# A nanobody against a UBX domain-containing protein

The target, from a UBX domain-containing protein of Haemonchus placei: MCISRRGGLIFFICFFKEARKAKASGLPPPEASAPTQASSSPAPKTEYKEAMIQVRLPSGQAVRQSFGASEPLSAVRLWLEINHSDGTPFSLLMPFPRKLMTDEDYDKPLKELGLVPSANFVMTR

The starting binder, a nanobody (VHH): QVQLQESGGGLVQAGGSLRLTCALSERNDNIIRLGWFRQPPGKEREFVASLNVINGREHYTDSVKGRFTISRDNAENTLYLQMNSLKTEDTAVYYCAARVPVYRGAFYLHYYWGQGTQVTVSS

In silico complex, binder last:
């Protein structure tokens, strides 16, 4: 565990230096998933512990990283900023249902945002 | 807080060179990326180059690739932009920038900016 007086400093460094896979616990997804169904298959009543996040870069390349379900969206944002950005400003777009992620979303767990067990984003400029 | 001060701008003939310098405050632990942006006359500020502090990767906008080089002196806490083969379209105010994640009850990714240094390239 990494803790500092300024919280975010050491917390950020720990996330990056330890990151091989991100992990967390979280909340259920939103209802926005549309056509698929469902399904369901409710056969196992297991909660997913991880989210596989895929992001399509402006180059057209798609990149993937696993995160814990309770990790905030800011962890995904930092992963992109560090590993897949040239420093130009960008936003994250969930293409279906269409949603441009806002500052309020970044503090929410992936599970609460409906991004577990997997989600796709587009990095937009 | 990160404070940045640019220097090294000036007037230079096309084909010439300049080296911009950015002195940073000592708060390097939070910075994930250092960069240079520029604002040409009558235009919006645009990206020029960046240096990823975590993995060392360099990025350049297409119009400066092969001509500009970003570098850092960790001991002097200084960022540089070596600009070679300058063109009149490189005329701009150049800004040093530091990308910093900030956590104050909510998460933000913030750029801290210097005041800028003028580069003018005459034909």
């Amino acid at each position: 565990m990494c803790i500092s007086r300024r919280g975010g400093l050491i917390f950020f460094i720990c996330f990056f230096k330890e990151a091989r896979k991100a992990k967390a616990s979280g909340l259920p997804p939103p209802e926005a998933s549309a056509p698929t169904q469902a399904s369901s298959s409710p056969a196992p009543k297991t909660e997913y512990k991880e989210a596989m996040i895929q992001v399509r870069l402006p180059s057209g390349q798609a990149v993937r990283q696993s995160f814990g379900a309770s990790e905030p969206l800011s962890a995904v944002r930092l992963w992109l900023e560090i590993n897949h950005s040239d420093g130009t400003p960008f936003s994250l777009l969930m293409p279906f249902p269409r949603k441009l992620m806002t500052d309020e979303d970044y503090d929410k767990p992936l599970k609460e945002l409906g991004l577990v067990p997997s989600a796709n984003f587009v990095m937009t400029r | 807080q990160v404070q940045l001060q640019e220097s090294g701008g000036g007037l230079v003939q096309a084909g010439g060179s300049l080296r911009l310098t950015c002195a940073l405050s000592e708060r390097n632990d939070n910075i994930i990326r250092l960069g240079w942006f520029r604002q040409p006359p009558g235009k919006e500020r645009e990206f020029v180059a960046s240096l990823n502090v975590i993995n060392g990767r360099e990025h350049y906008t297409d119009s400066v690739k092969g001509r500009f080089t970003i570098s850092r002196d960790n001991a002097e806490n200084t960022l540089y932009l070596q600009m070679n083969s300058l063109k009149t379209e490189d005329t701009a105010v150049y800004y040093c920038a530091a990308r910093v994640p900030v956590y104050r009850g909510a998460f933000y990714l913030h750029y801290y900016w210097g005041q800028g240094t003028q580069v003018t390239v005459s034909s």

Residues are numbered sequentially along each chain, not by an antibody scheme. All structures and outcomes here are computed predictions, not experimental measurements.

The site on the target has three parts: a hydrophobic helical stretch around Leu9, a helix running through Ser74, Arg77, Leu78, Glu81 and Ile82, and a loop from Ser85 to Pro89. The binder's CDR3 lies mainly along the Leu78 helix, while CDR1 and CDR2 reach that helix's end and the loop. Each mutant is made from, and compared with, the best design so far, called the template.

## Around the target's Glu81, Ile82 and Asp86

Lysine in place of Arg99, in CDR3: binding is predicted to hold steady versus the template. The arginine forms a salt bridge with the target's Glu81 but also lies near the like charge of Arg77. Lysine keeps the positive charge, so it may inherit both the attraction and the repulsion. The mutant cannot be placed confidently, however, and Arg99 stays.

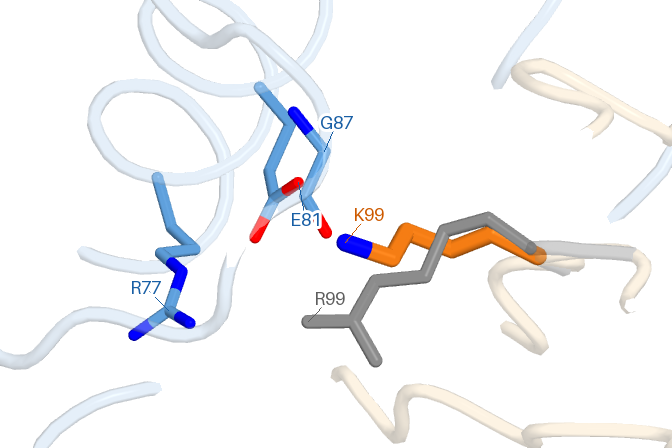
Lysine (orange) in place of Arg99 (gray), laid onto the template's pose, with target residues Arg77, Glu81 and Gly87 in blue. Throughout, dashed lines are the polar contacts of just the one model drawn; only those that persist from model to model count as bonds in the text.

Introduce valine in place of Asn55, in CDR2, and the prediction is a decline in binding. The asparagine only grazes the target's Ile82. A hydrophobic side chain might seem a natural partner for isoleucine, but the mutant has no reliable pose, and so faint a contact does not explain the loss.

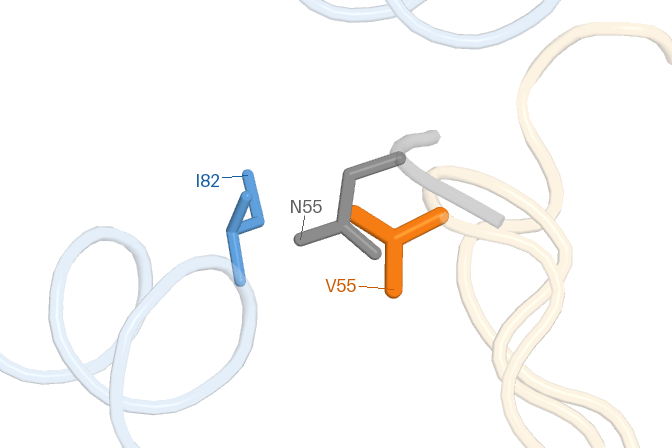
Valine in place of Asn55, near the target's Ile82.

With leucine in place of Ile32, in CDR1, the binder shows a loss in predicted affinity. Ile32 makes only glancing contact with the target's Glu81 and Ile82, and the leucine's position is uncertain. Since these side chains differ only in branching, the isoleucine may matter for the shape of its own loop.

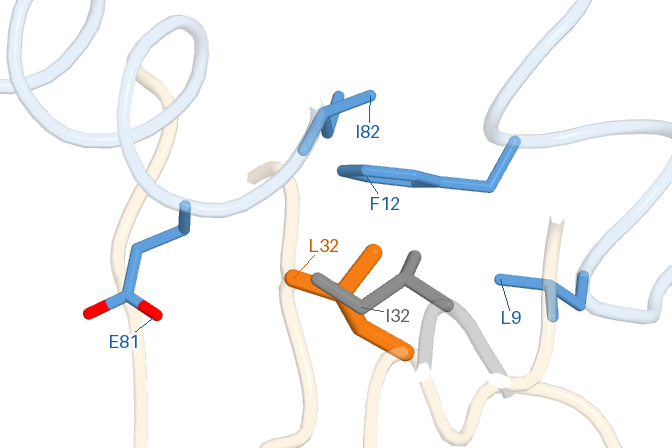
Leucine in place of Ile32, with the target's Leu9, Phe12, Glu81 and Ile82.

With tryptophan in place of His59, in CDR2, the binder is expected to hold the target more loosely than the template does. The histidine rests against the target's Asp86. The larger double ring may fit that spot less well, though no dependable pose is available to confirm it. The starting design remains the template.

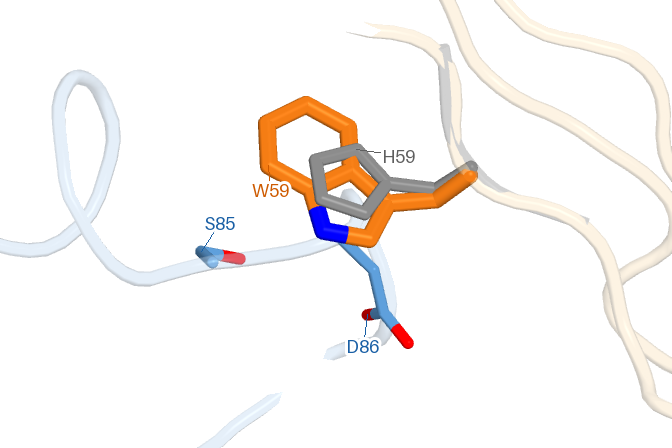
Tryptophan in place of His59, laid onto the template's pose, beside the target's Ser85 and Asp86.

## The helical face and its borders

Predicted binding with phenylalanine in place of Leu109, in CDR3, is better than that of the template. The leucine packs against the target's Arg77 and Glu81, and the phenylalanine covers these and reaches Leu78 too. A broad nonpolar ring plausibly suits the surface formed by that leucine and the hydrocarbon stems of its charged neighbours.

Other CDR3 contacts shift as well. Pro101 now meets the target's Leu9, and Ala106 meets its Pro72. The binder's Phe107 trades a backbone hydrogen bond with the target's Asp107 for one with Ser74. This mutant becomes the template.

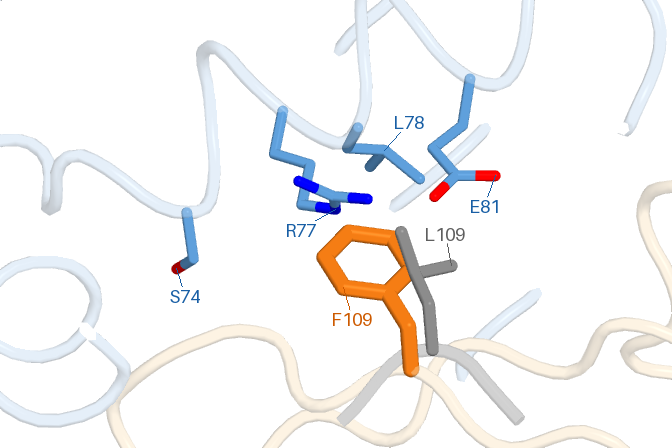
Phenylalanine in place of Leu109, with the target's Ser74, Arg77, Leu78 and Glu81.

Glutamine in place of Gly105, in CDR3: predicted binding deteriorates sharply. Both residues merely brush the target's Pro72, and elsewhere the binder's Arg33 gains packing against Ser85, so the contacts do not account for the drop. Glycine allows backbone angles that other residues resist, and the loop may need that freedom.

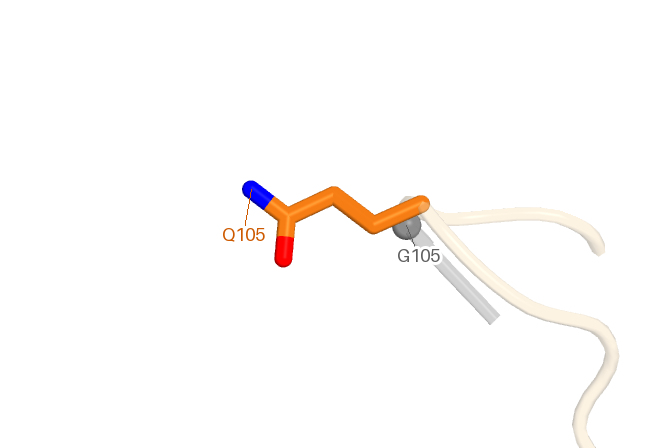
Glutamine in place of Gly105, with no target residue close enough to be drawn.

Introduce tyrosine in place of Asn30, in CDR1, and the result is a steep decline in computed binding. In the template, the asparagine packs against the target's Leu9 and hydrogen-bonds to the backbone of Ile10. The mutant yields no trustworthy pose. A bulky ring probably cannot stand in for a short amide so close to the target's main chain.

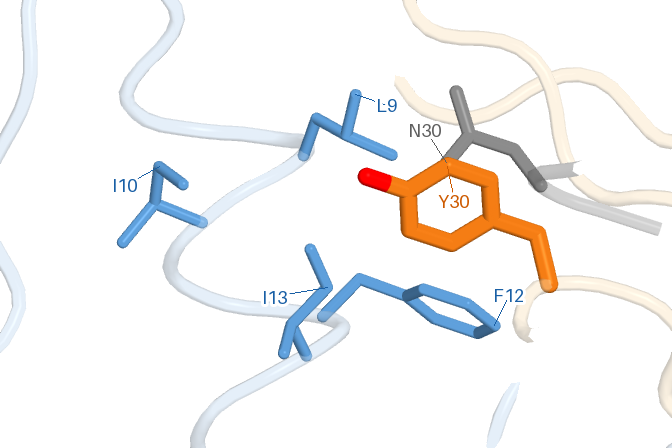
Tyrosine in place of Asn30, with the target's Leu9, Ile10, Phe12 and Ile13.

With lysine in place of His59, the binder shows a loss in modelled affinity. Lysine packs against the target's Asp86 as histidine does, but no salt bridge appears despite the opposite charges. Together with the tryptophan mutant, this suggests that a compact ring fits here better than a larger ring or a long, flexible chain.

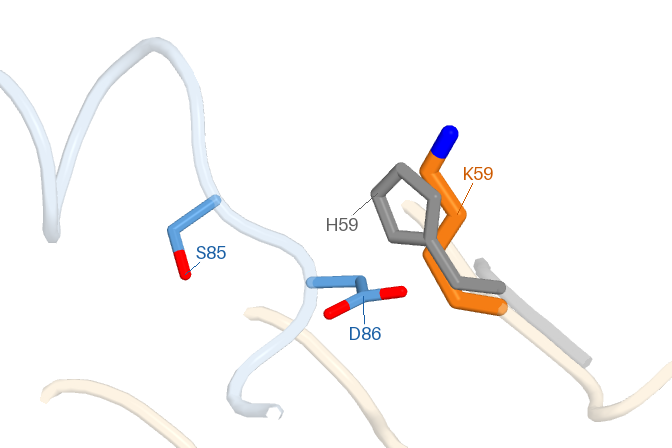
Lysine in place of His59, beside the target's Ser85 and Asp86.

With tyrosine in place of Phe107, in CDR3, the binder is predicted to grip the target more tightly than the template does. The tyrosine keeps the backbone hydrogen bond to the target's Ser74 and the packing against Ser74, Ala75 and Leu78, but drops phenylalanine's contacts with Leu9 and Phe12. Its hydroxyl finds no evident partner, so the contacts leave the gain unexplained. The mutation is carried forward alongside Phe109.

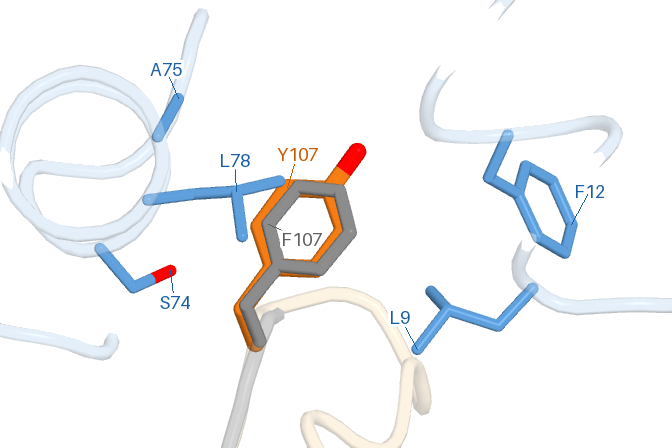
Tyrosine in place of Phe107, with the target's Leu9, Phe12, Ser74, Ala75 and Leu78.

Computed binding with valine in place of Pro101, in CDR3, is far better than that of the template. Both residues pack against the target's Leu9 and Leu78, so the gain involves no new partner. Valine's branched side chain may nestle better between the leucines, or removing proline's ring may let the backbone relax. Val101 joins Tyr107 and Phe109 in the template.

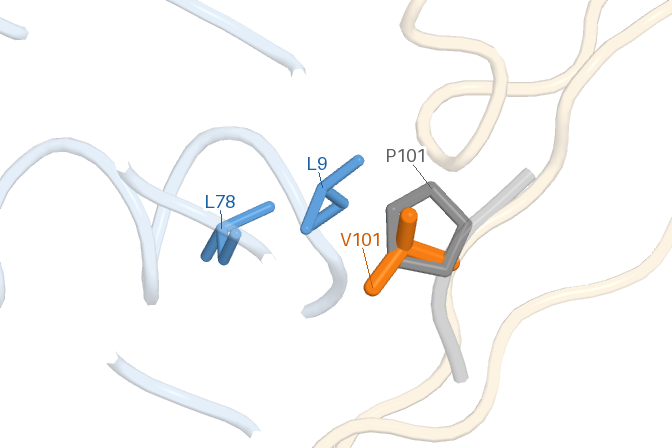
Valine in place of Pro101, with the target's Leu9 and Leu78.

## The target's loop at Gly87

Threonine in place of Tyr111, in CDR3: predicted binding stays about level. The tyrosine hydrogen-bonds to the backbone of the target's Gly87, whereas the shorter threonine makes no lasting contact. That bond apparently contributes little, perhaps because water can replace it. With no clear gain, the template keeps Tyr111.

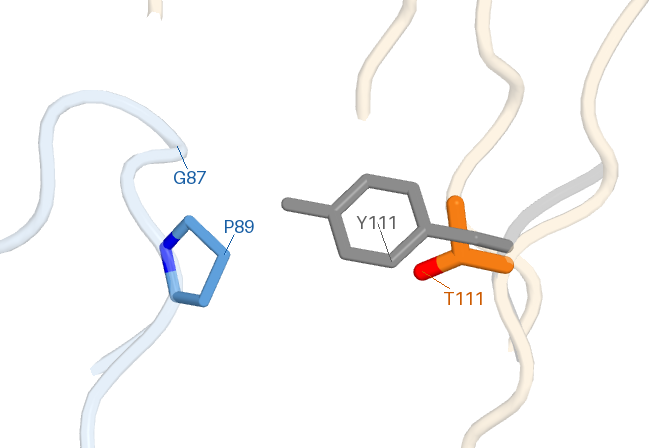
Threonine in place of Tyr111, with the target's Gly87 and Pro89.

Introduce glutamate in place of Ser50, in CDR2, and modelled binding falls steeply. The serine hydrogen-bonds to the backbone of the target's Asp86, while the glutamate instead bonds to the backbone of Gly87 and packs against it. The binder's Arg33 loses its hydrogen bond to Ser85 and its packing on Gly87, and Tyr111 loses its bond to Gly87.

New contacts do form: a salt bridge from Arg33 to the target's Glu81, and hydrogen bonds from the binder's Asp29 and Asn55 to the backbones of Ile10 and Ile82, respectively. They evidently do not compensate. A longer, negatively charged side chain next to Asp86 probably upsets the fit of this loop.

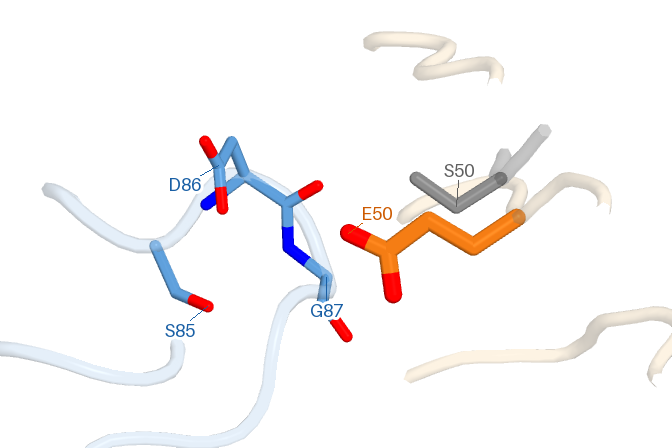
Glutamate in place of Ser50, with the target's Ser85, Asp86 and Gly87.

## Around the target's Leu78 and Ile10

With histidine in place of Phe109, the binder shows a large loss in predicted affinity. Histidine touches the same target residues, Arg77, Leu78 and Glu81. The difference therefore seems to lie in the ring itself, which is smaller and more polar, and so a poorer cover for a hydrophobic surface.

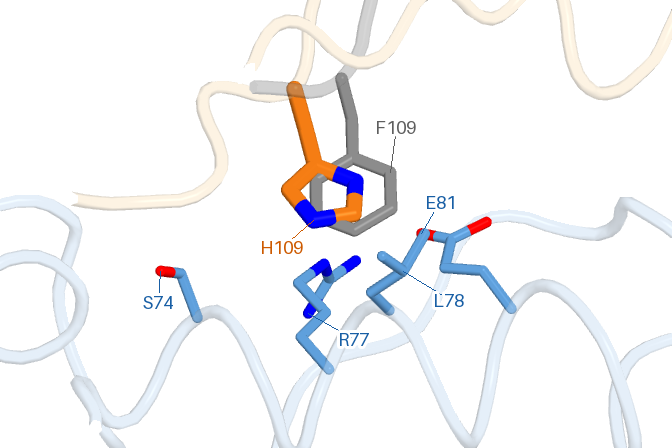
Histidine in place of Phe109, with the target's Ser74, Arg77, Leu78 and Glu81.

With tyrosine in place of Asp29, in CDR1, the binder is expected to hold on about as tightly as the template does. The aspartate only skims the target's Gly7, Leu9 and Ile10, while the tyrosine packs against Ile10. Added contact at this edge seems to matter little, and the mutation is not kept.

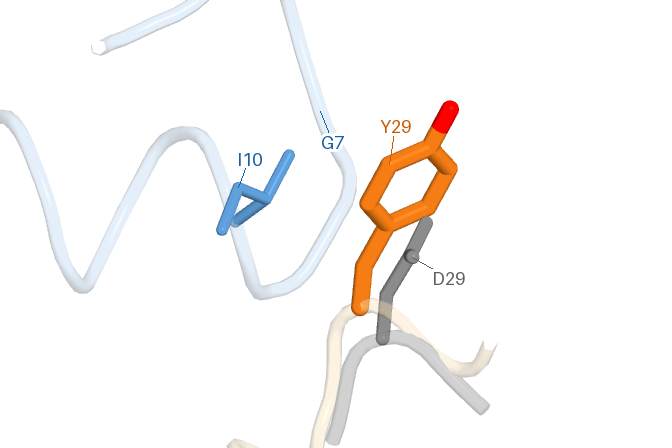
Tyrosine in place of Asp29, with the target's Gly7 and Ile10.

Predicted binding with tyrosine in place of Phe109 is worse than that of the template. Tyrosine retains the packing against the target's Arg77, Leu78 and Glu81 and adds hydrogen bonds to the backbone of Ser74 and Leu78. These may not repay the cost of stripping water from its hydroxyl. Taken together, leucine, histidine, tyrosine and phenylalanine suggest that this position favors a ring that is both broad and nonpolar.

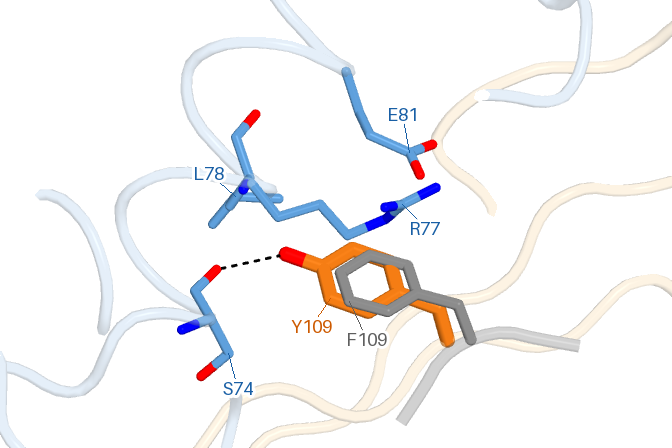
Tyrosine in place of Phe109, with the target's Ser74, Arg77, Leu78 and Glu81.

## What the target wants from a binder

The best design overall carries Val101, Tyr107 and Phe109, all in CDR3. It is predicted to bind far better than the starting design, and its interface is modelled with confidence.

Its sequence: QVQLQESGGGLVQAGGSLRLTCALSERNDNIIRLGWFRQPPGKEREFVASLNVINGREHYTDSVKGRFTISRDNAENTLYLQMNSLKTEDTAVYYCAARVVVYRGAYYFHYYWGQGTQVTVSS

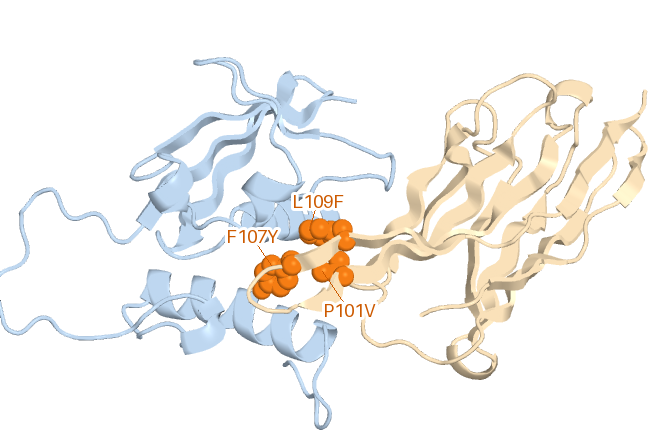
The final complex, with the target in pale blue, the binder in pale orange and the side chains that differ from the start as orange spheres.

The predictions favor a CDR3 that closely surrounds the target's Leu78. Binder position 101 prefers a small, branched hydrophobe to proline, set against Leu9 and Leu78. Position 107 prefers tyrosine, which in the final model lies against Phe12, Ser74, Ala75 and Leu78. Position 109 prefers phenylalanine, spanning Arg77, Leu78 and Glu81.

Around this core, the models favor keeping the binder's small polar Asn30 and Ser50, its compact His59, and Ile32, Asn55 and Gly105, although these last make little contact. Arg33 and Asn52 hydrogen-bond to the target's backbone in both the starting and final designs, but their contribution is untested. Positions 29 and 111 appear tolerant, as does 99, less certainly, with its positive charge retained.

The changes that the predictions most disfavor are a bulky ring at 30, a long acidic side chain at 50, glutamine for the glycine at 105 and a small polar ring at 109. On this target, extra contacts alone do not assure better predicted binding; the size, shape and polarity of each side chain appear to count for more.